# Side-chain replacements in a nanobody against a ParE-like toxin domain

The target was a bacterial ParE-like toxin domain-containing protein.

Target sequence: MICGQAGVAIYKASHTFWACYRKLPRNIQQLADKKFELLKQNPRHPSLRLKKTGSHWAARINRDYRALAIEDGDMLIWVWIGKHDEYTRRLG

Starting nanobody, numbered sequentially along the chain: EVQLVESGGGQVETGGSLRLSCQASGSITRIVLMAWFRQRPGKEREFVATILWQSKFATYGSSVKGRFTISRDNAKSTVYLQMNSLKPEDTAVYYCYALQGREESWGQGTQVTVSS

Computed backbone of the complex, before any changes:
């Protein structure tokens, strides 16, 4: 859905996303805010690296942080934000 | 790999309730979230509910919010879906889903049929 829409994103940040967000360092919260503003403007912006993997979506906040979403109808619901190593097995 | 086994499906009348279970096994130490999806007849698989593994917070799809509750029991590595006020539109195969890192695991599905 989002990948096929020119410059328009239908999304929301969910209760589970905000629960994760509140635990983040303030600088990461601010960066996440900026990335979600960018998502509104251009979901295909290269710095977002918005990718669908199977049945979930991932976006890049920075080198160390990722956000995850699940589709609900034609909407993208952001459900988690956290450290890259929690999303992968890469340590270090 | 995570292995997922669903149970609890069956037939129920409109307005009734069912409770689905999904037990996770295998390498479960890095689960990010677990979820339920469903596939209604003639439709694509759709999101129902998800729960964070670490914090037990939950998010629901719009069609089930207020009627379904997802929960989990850490000791049993099990996720539940309590389905209340069931409607014929809830008739579907319900699939358990787990996200461990970027790896996705799916159960085989359990049929729920809601008669009018």
């Amino acid at each position: 859905m989002i990948c096929g829409q020119a410059g328009v994103a239908i999304y929301k940040a969910s209760h589970t996303f905000w629960a994760c967000y509140r635990k983040l360092p303030r600088n990461i919260q601010q960066l996440a805010d900026k990335k979600f503003e960018l998502l509104k403007q251009n979901p295909r912006h290269p710095s977002l690296r918005l990718k669908k993997t199977g049945s979930h979506w991932a976006a890049r906040i920075n080198r160390d942080y990722r956000a995850l979403a699940i589709e609900d109808g034609d909407m993208l619901i952001w459900v988690w934000i956290g450290k890259h190593d929690e999303y992968t097995r890469r340590l270090g | 790999e995570v292995q997922l086994v669903e149970s609890g499906g069956g037939q129920v009348e409109t307005g009734g309730s069912l409770r689905l279970s999904c037990q996770a096994s295998g390498s479960i130490t890095r689960i990010v979230l677990m979820a339920w999806f469903r596939q209604r007849p003639g439709k694509e698989r759709e999101f129902v509910a998800t729960i964070l593994w670490q914090s037990k917070f939950a998010t629901y799809g719009s069609s089930v919010k207020g009627r379904f509750t997802i929960s989990r029991d850490n000791a049993k590595s099990t996720v539940y879906l309590q389905m209340n006020s069931l409607k014929p539109e809830d008739t579907a195969v319900y699939y358990c889903y787990a996200l461990q890192g970027r790896e996705e695991s799916w159960g085989q599905g359990t049929q729920v049929t809601v008669s009018s």

All structures and effects on binding described here were computed, and none was measured experimentally.

## Mutant 1: L52V and E104I

In the starting nanobody, the first parent, Leu52 in CDR2 packed against target Thr16 and Trp80. Glu104 in CDR3 lay along target Gly54, Ser55 and His56, hydrogen-bonding to the latter two. With both replacements, the binder was predicted to be neither tighter nor weaker, and the parent was kept.

The pose shifted. Val52 retained only target Thr16, Ile104 packed against target Thr53 and His56, and framework Phe37 reached target Ser55. New packing may have offset the lost hydrogen bonds.

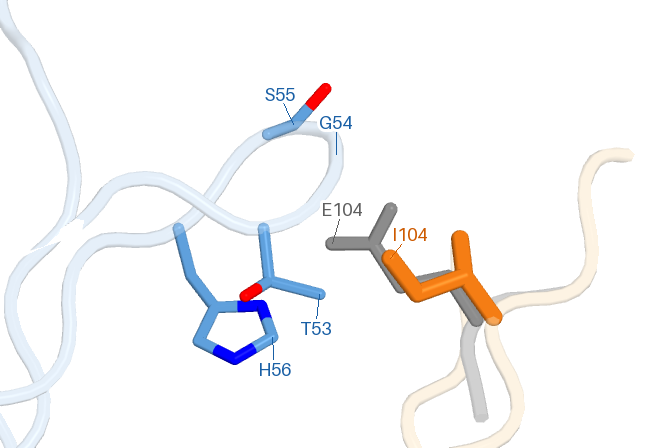
E104I beside target Thr53, Gly54, Ser55 and His56, with the old side chain gray, the new one orange and target residues blue. Only one of the repeated predictions is pictured each time, with dashes for its possible hydrogen bonds; the discussion ignores those that don't recur across predictions.

## Mutant 2: L52F and R102Y

Binder Leu52, against target Thr16 and Trp80, was replaced along with CDR3 Arg102, which packed on target Tyr87 and shared a backbone hydrogen bond with it. Once both aromatics were introduced, the predicted interaction weakened.

No reliable pose emerged. Either ring might have been hard to accommodate, but their effects could not be separated.

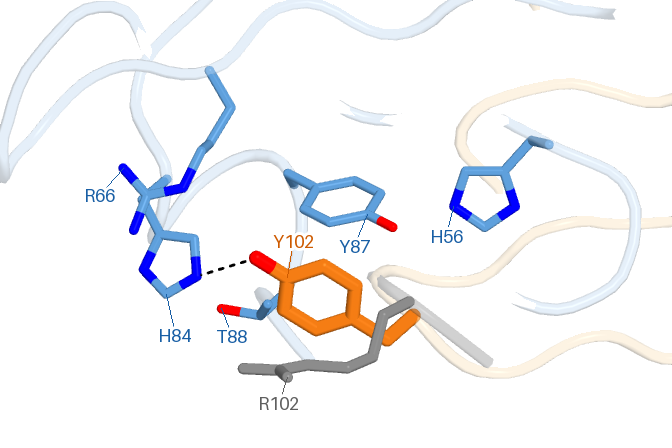
R102Y with target His56, Arg66, His84, Tyr87 and Thr88.

## Mutant 3: R30L, T50G and E104I

Arg30 in CDR1 grazed target Glu86, Thr50 in CDR2 packed against target Val79, and binder Glu104 bonded to target Ser55 and His56. Swapped into the parent, these replacements left predicted binding about the same and were not retained.

In a shifted pose, Leu30 and Gly50 made only marginal contacts, while Ile104 packed on target His56. Binder Leu99 gained target Leu68, and binder Arg102 gained target His84, possibly compensating for the losses.

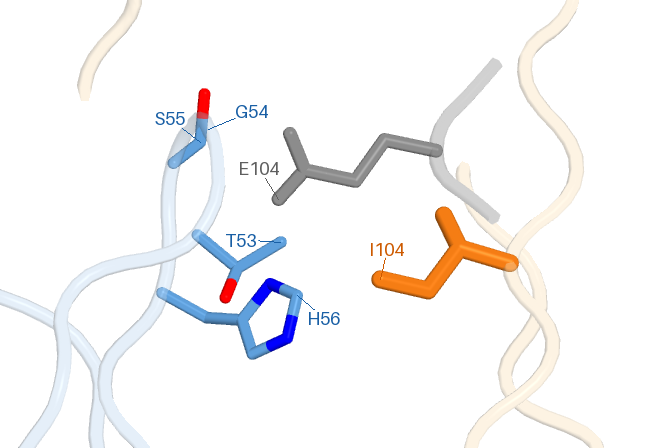
E104I with target Thr53, Gly54, Ser55 and His56.

## Mutant 4: T59M and E104S

Thr59 in CDR2 hydrogen-bonded to target Ser14 and Thr16, as binder Glu104 did to target Ser55 and His56. With methionine and serine in their places, the nanobody became a weaker binder in the model.

Its position on the target was uncertain. Methionine lacks a hydroxyl and serine lacks glutamate's reach, so both polar attachments may have suffered.

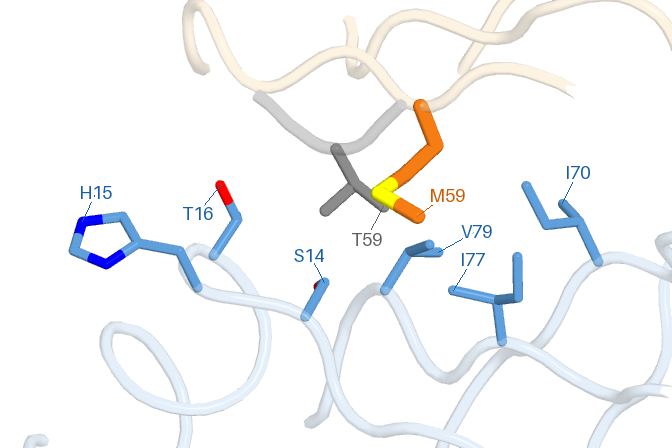
T59M with target Ser14, His15, Thr16, Ile70, Ile77 and Val79.

## Mutant 5: L52T and Y97H

Binder Leu52 rested on target Thr16 and Trp80, whereas Tyr97 in CDR3 only brushed target Ser55 and His56. Once both were replaced, the computed interaction weakened.

The complex could not be modeled confidently, so contacts offered no explanation and neither replacement could be singled out.

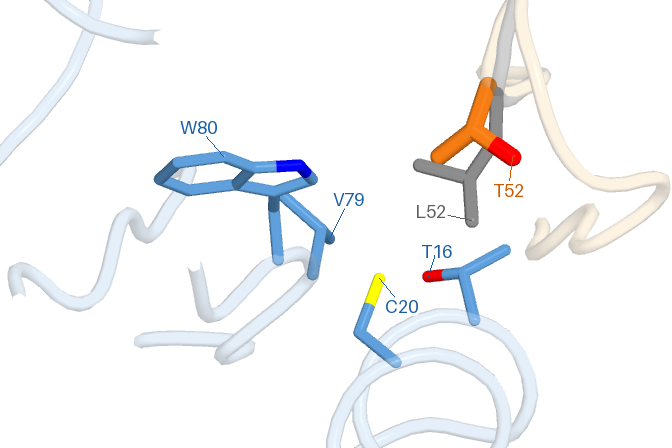
L52T laid onto the parent's pose, with target Thr16, Cys20, Val79 and Trp80.

## Mutant 6: R30T, L33I and A58L

These binder residues made only glancing contacts: Arg30 with target Glu86, CDR1 Leu33 with target Val79, and CDR2 Ala58 with target His15 and Thr16. Placed in the parent, the replacements impaired predicted binding.

No dependable pose was found. Residues at the edge of an interface can support loop shape, although that role was not established here.

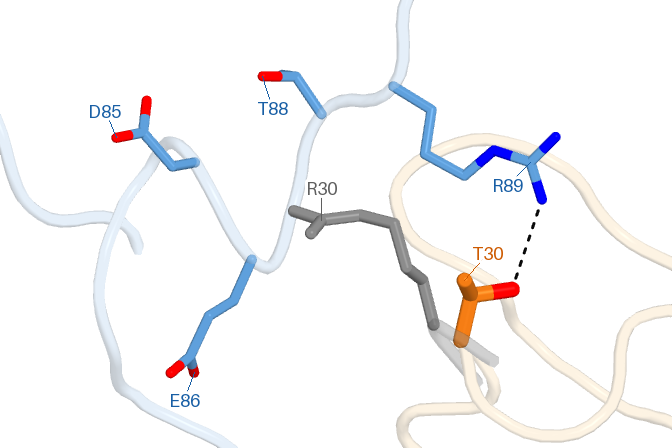
R30T with target Asp85, Glu86, Thr88 and Arg89.

## Mutant 7: L52R and G101Q

Binder Leu52 packed against target Thr16 and Trp80, and Gly101 in CDR3 lightly touched target Tyr87 and Thr88. With both replacements, the nanobody was predicted to be a much weaker binder.

Its docking was unresolved. Burying a charged arginine in a largely nonpolar patch was a plausible cost, though Gln101 may also have contributed.

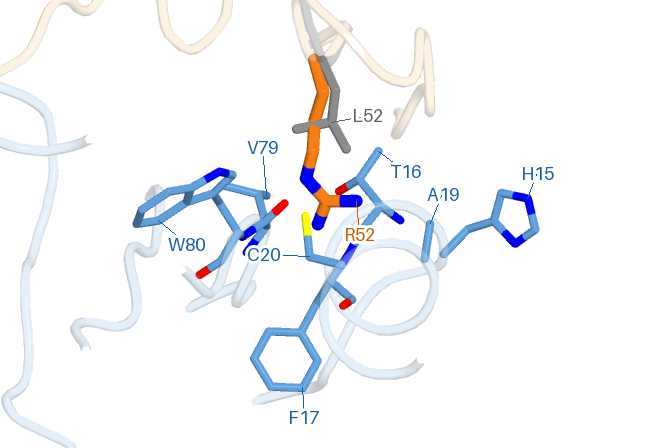
L52R laid onto the parent's pose, with target His15, Thr16, Phe17, Ala19, Cys20, Val79 and Trp80.

## Mutant 8: R30T, L52Q and L99R

Binder Arg30 skimmed target Glu86, Leu52 contacted target Thr16 and Trp80, and Leu99 in CDR3 packed on target His56. Once the replacements were introduced, the modeled interaction weakened.

No trustworthy arrangement resulted. Exchanging both leucines for long polar side chains probably sacrificed hydrophobic packing.

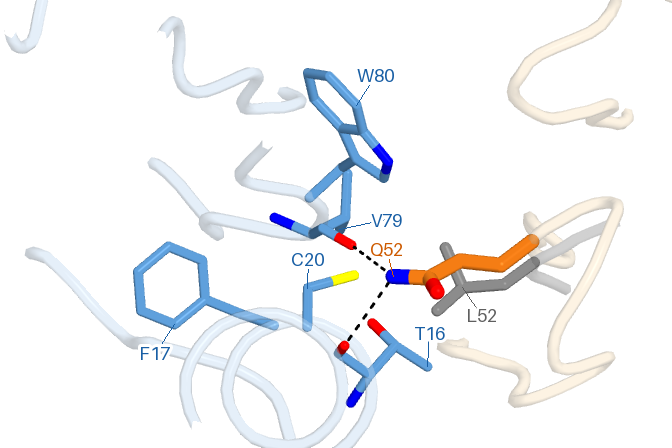
L52Q with target Thr16, Phe17, Cys20, Val79 and Trp80.

## Mutant 9: L33R and F57A

Binder Leu33 lay just within reach of target Val79, while Phe57 in CDR2 covered target His15, Thr16 and Ala19 on a helix. Swapped into the parent, the pair greatly impaired predicted binding.

The pose could not be established. Alanine cannot cover the surface that a phenyl ring does, and Arg33 may have added an unfavorable charge near nonpolar residues.

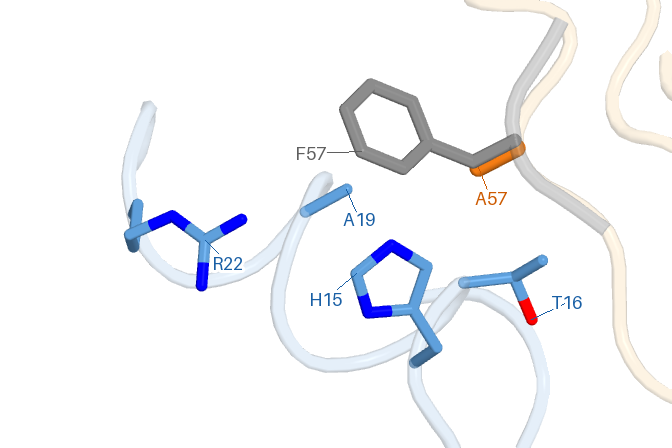
F57A laid onto the parent's pose, with target His15, Thr16, Ala19 and Arg22.

## Mutant 10: L52T and R102G

Binder Leu52 contacted target Thr16 and Trp80, and Arg102 engaged target Tyr87 through packing and a backbone hydrogen bond. With threonine and glycine introduced, the nanobody became a much tighter binder in the prediction. This mutant became the parent.

Thr52 kept only target Thr16, and Gly102 preserved the backbone bond. As the pose shifted, binder Phe37 gained target Ser55, Leu99 gained target Tyr87, and Glu103 formed a salt bridge with target Arg90. Glycine may have let CDR3 settle more closely. L52T had also appeared in the unfavorable mutant 5, which pointed toward R102G without isolating it.

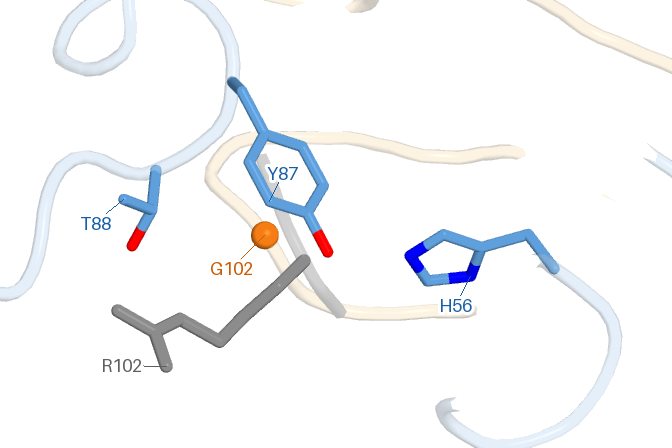
R102G with target His56, Tyr87 and Thr88.

## Mutant 11: V32T and L99S

Val32 in CDR1 packed against target Trp80, and binder Leu99 now touched both target His56 and Tyr87. Once these were replaced, the predicted interaction weakened sharply.

Thr32 still contacted target Trp80, but Ser99 merely grazed target Leu68. The binder also lost the Gly102 backbone bond, the Glu103 salt bridge and Arg30's packing on target Arg89. Leu99 may therefore have braced the neighboring contacts, although V32T could have shared responsibility.

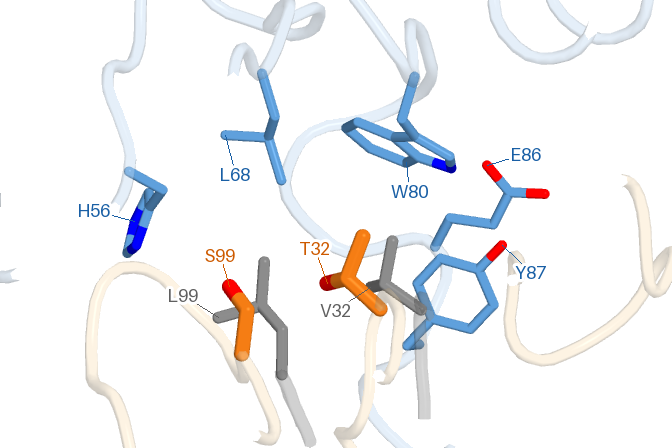
V32T and L99S with target His56, Leu68, Trp80, Glu86 and Tyr87.

## Mutant 12: S27Q and L99Y

Ser27 in CDR1 had no stable target contact, whereas binder Leu99 sat against target His56 and Tyr87. Introduced into the parent, the replacements severely impaired computed binding.

The model settled on no convincing pose. Position 99 was the likelier cause, since a rigid tyrosine ring might fit poorly where leucine had packed.

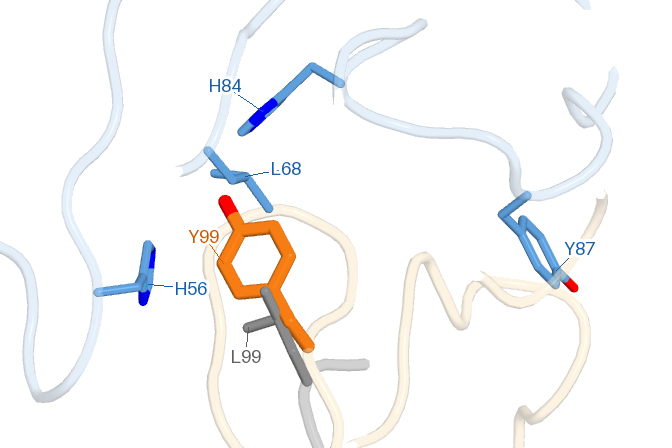
L99Y with target His56, Leu68, His84 and Tyr87.

## Mutant 13: S27R and T52V

Binder Ser27 made no persistent contact, and Thr52 packed only on target Thr16. With both replacements, the nanobody was predicted to become a tighter binder, and both passed into the new parent.

Val52 contacted target Trp80 as well as Thr16. Arg27 just reached target Gly92, while binder Arg30 lost target Arg89. Exchanging threonine's hydroxyl for a methyl group plausibly suited the tryptophan surface, though Arg27 may also have helped.

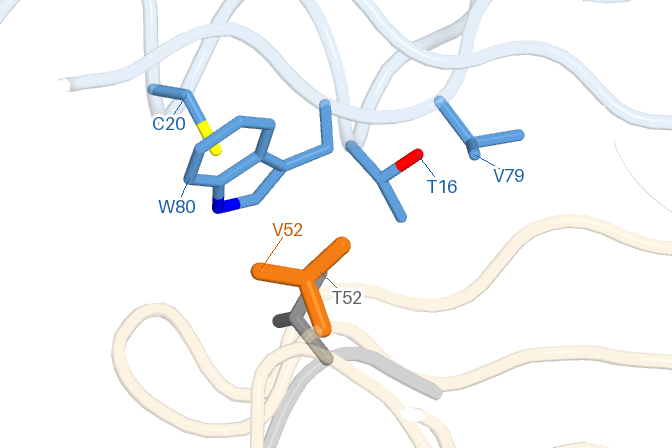
T52V with target Thr16, Cys20, Val79 and Trp80.

## Mutant 14: T59S and E103R

Binder Thr59 hydrogen-bonded to target Ser14 and Thr16 and packed on Ser14 and Val79. Glu103 in CDR3 no longer held a steady target contact. Once both were replaced, the predicted interaction persisted essentially unaltered, and the parent stood.

Ser59 kept the hydrogen bonds without the packing, suggesting that the hydroxyl mattered most. Arg103 packed against the like-charged target Arg89, whose backbone gained a hydrogen bond with binder Gly101. Repulsion and new contacts may have balanced.

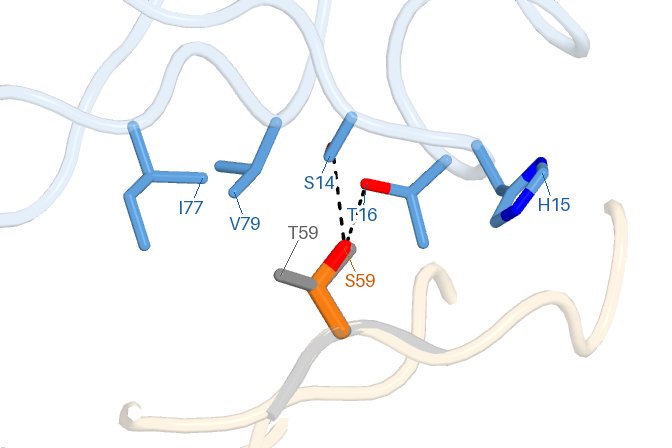
T59S with target Ser14, His15, Thr16, Ile77 and Val79.

## Mutant 15: F57Y and E104L

Binder Phe57 covered target His15, Thr16 and Ala19. Glu104 lay along target Gly54 to His56, bonding to the Ser55 and His56 backbone and the His56 side chain. Swapped into the parent, the pair markedly impaired modeled binding.

Tyr57 preserved the ring contacts and added a backbone hydrogen bond to target Thr16. Leu104 packed on target Thr53 and His56 but made no hydrogen bonds. That loss was a plausible cause, yet mutants carrying E104I had been tolerated in the starting design. The different parent, leucine's shape or the Tyr57 hydroxyl might have explained the contrast.

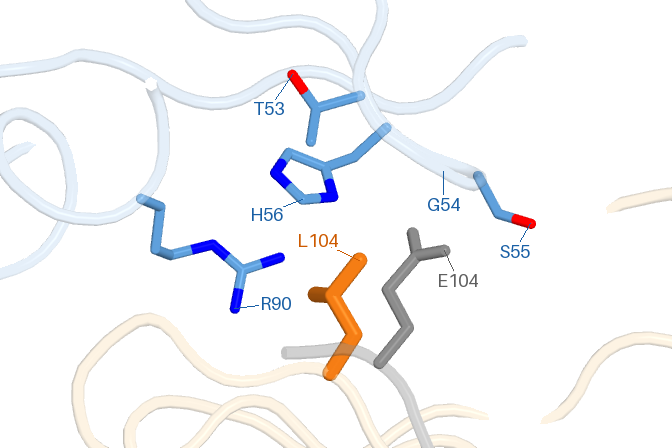
E104L with target Thr53, Gly54, Ser55, His56 and Arg90.

## Mutant 16: V32S, F57L and G102W

Binder Val32 packed on target Trp80, Phe57 covered target His15, Thr16 and Ala19, and Gly102 bonded to the target Tyr87 backbone. With these replaced, the nanobody was expected to be a far weaker binder.

Ser32 retained target Trp80, but Leu57 lost target Ala19. Trp102 packed on target Arg66, Leu68 and His84 and gave up the backbone bond. Binder Leu99 lost both partners, and Glu104 lost its bond to the target His56 backbone. The bulky indole probably displaced CDR3, with the other replacements possibly adding to the cost.

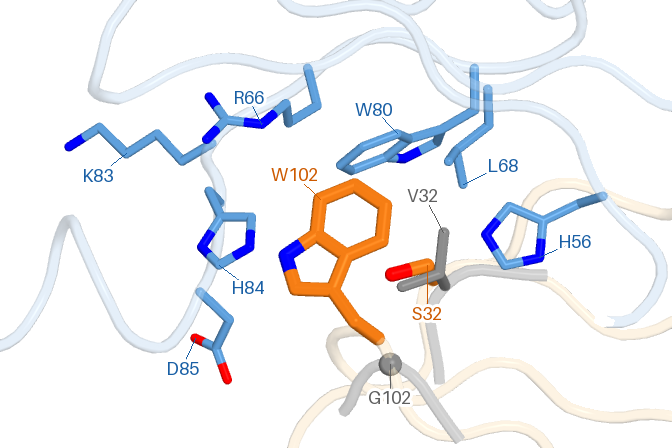
G102W and V32S with target His56, Arg66, Leu68, Trp80, Lys83, His84 and Asp85.

## Mutant 17: V52L, T59S and G101E

Binder Val52 contacted target Thr16 and Trp80, Thr59 bonded to target Ser14 and Thr16, and Gly101 brushed target Tyr87, Thr88 and Arg89. Once the replacements were introduced, the predicted interaction strengthened, and the mutant became the parent.

Leu52 packed on target Thr16 and Cys20. Ser59 kept its hydrogen bonds and added one to the target Thr16 backbone. Glu101 packed against target Arg89 and Arg90 and bonded to the Leu91 backbone, so an acidic side chain probably suited this basic segment. Binder Phe47 lost target Asp72, and Thr50 lost target Ile70. No single replacement could be credited with the net gain.

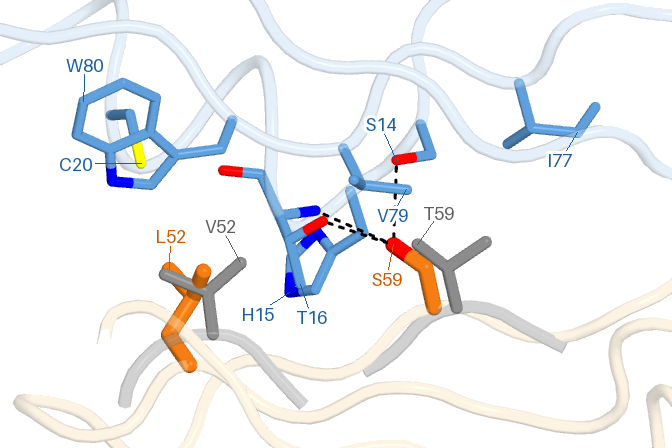
T59S and V52L with target Ser14, His15, Thr16, Cys20, Ile77, Val79 and Trp80.

## Mutant 18: T50I and L99H

Binder Thr50 packed on target Val79, and Leu99 on target His56 and Tyr87. Swapped into the parent, these replacements strongly impaired predicted binding.

Ile50 kept target Val79, but His99 moved to target Leu68 and the pose shifted. Binder Thr29 lost target Leu91, Phe57 lost target His15, and Ser59 lost its bond to the target Thr16 backbone. Histidine probably substituted poorly for leucine, although the larger Ile50 could also have moved the binder.

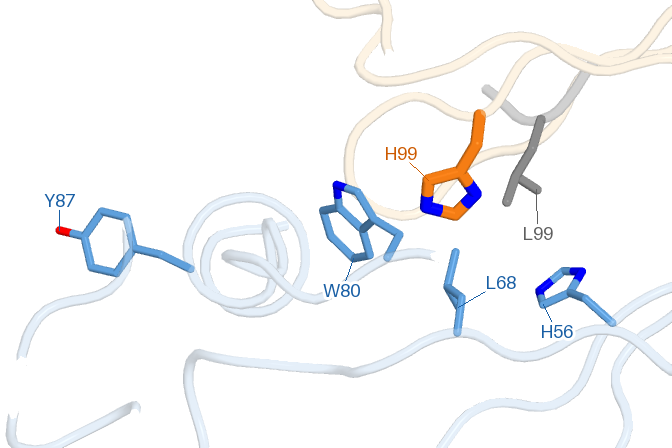
L99H with target His56, Leu68, Trp80 and Tyr87.

## What the predictions favored

The best design overall was mutant 17, predicted to bind far better than the start and modeled with a confident interface. It carried S27R, T59S, G101E and R102G, with position 52 restored to leucine.

Final nanobody: EVQLVESGGGQVETGGSLRLSCQASGRITRIVLMAWFRQRPGKEREFVATILWQSKFASYGSSVKGRFTISRDNAKSTVYLQMNSLKPEDTAVYYCYALQEGEESWGQGTQVTVSS

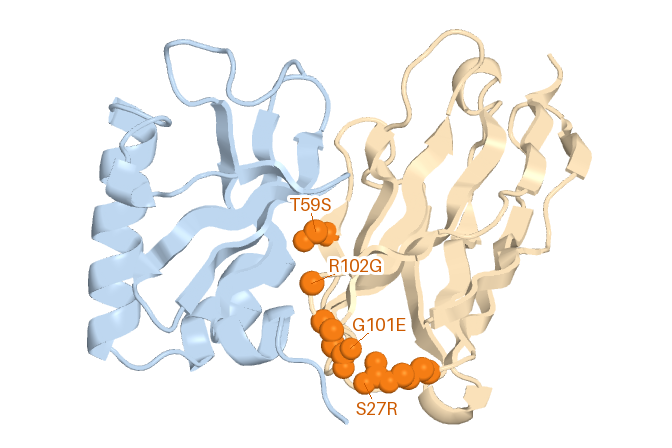
The final complex, with the target pale blue, the binder pale orange and side chains differing from the start as orange spheres.

The predictions favored nonpolar coverage of the target's helix and strand surfaces: binder Phe57 on His15, Thr16 and Ala19, Leu52 on Thr16 and Cys20, Val32 on Trp80, and Phe37 and Phe47 on Ile70. Position 52 also accepted valine or threonine in improved designs. Nearby, a small hydroxyl side chain at binder position 59 suited target Ser14 and Thr16.

In CDR3, the models favored Leu99 against target His56 and Tyr87, glycine at 102 with its backbone bond to target Tyr87, and Glu101 beside target Arg89 and Arg90. Binder Glu104 supplied hydrogen bonds to target Ser55 and His56, though isoleucine was tolerated in the starting design.

Because replacements always came in groups, the cautions remained inferences. The predictions argued against replacing binder Leu99 or Phe57, making position 32 polar, placing aromatic or long polar side chains at 52, and putting a bulky ring at 102.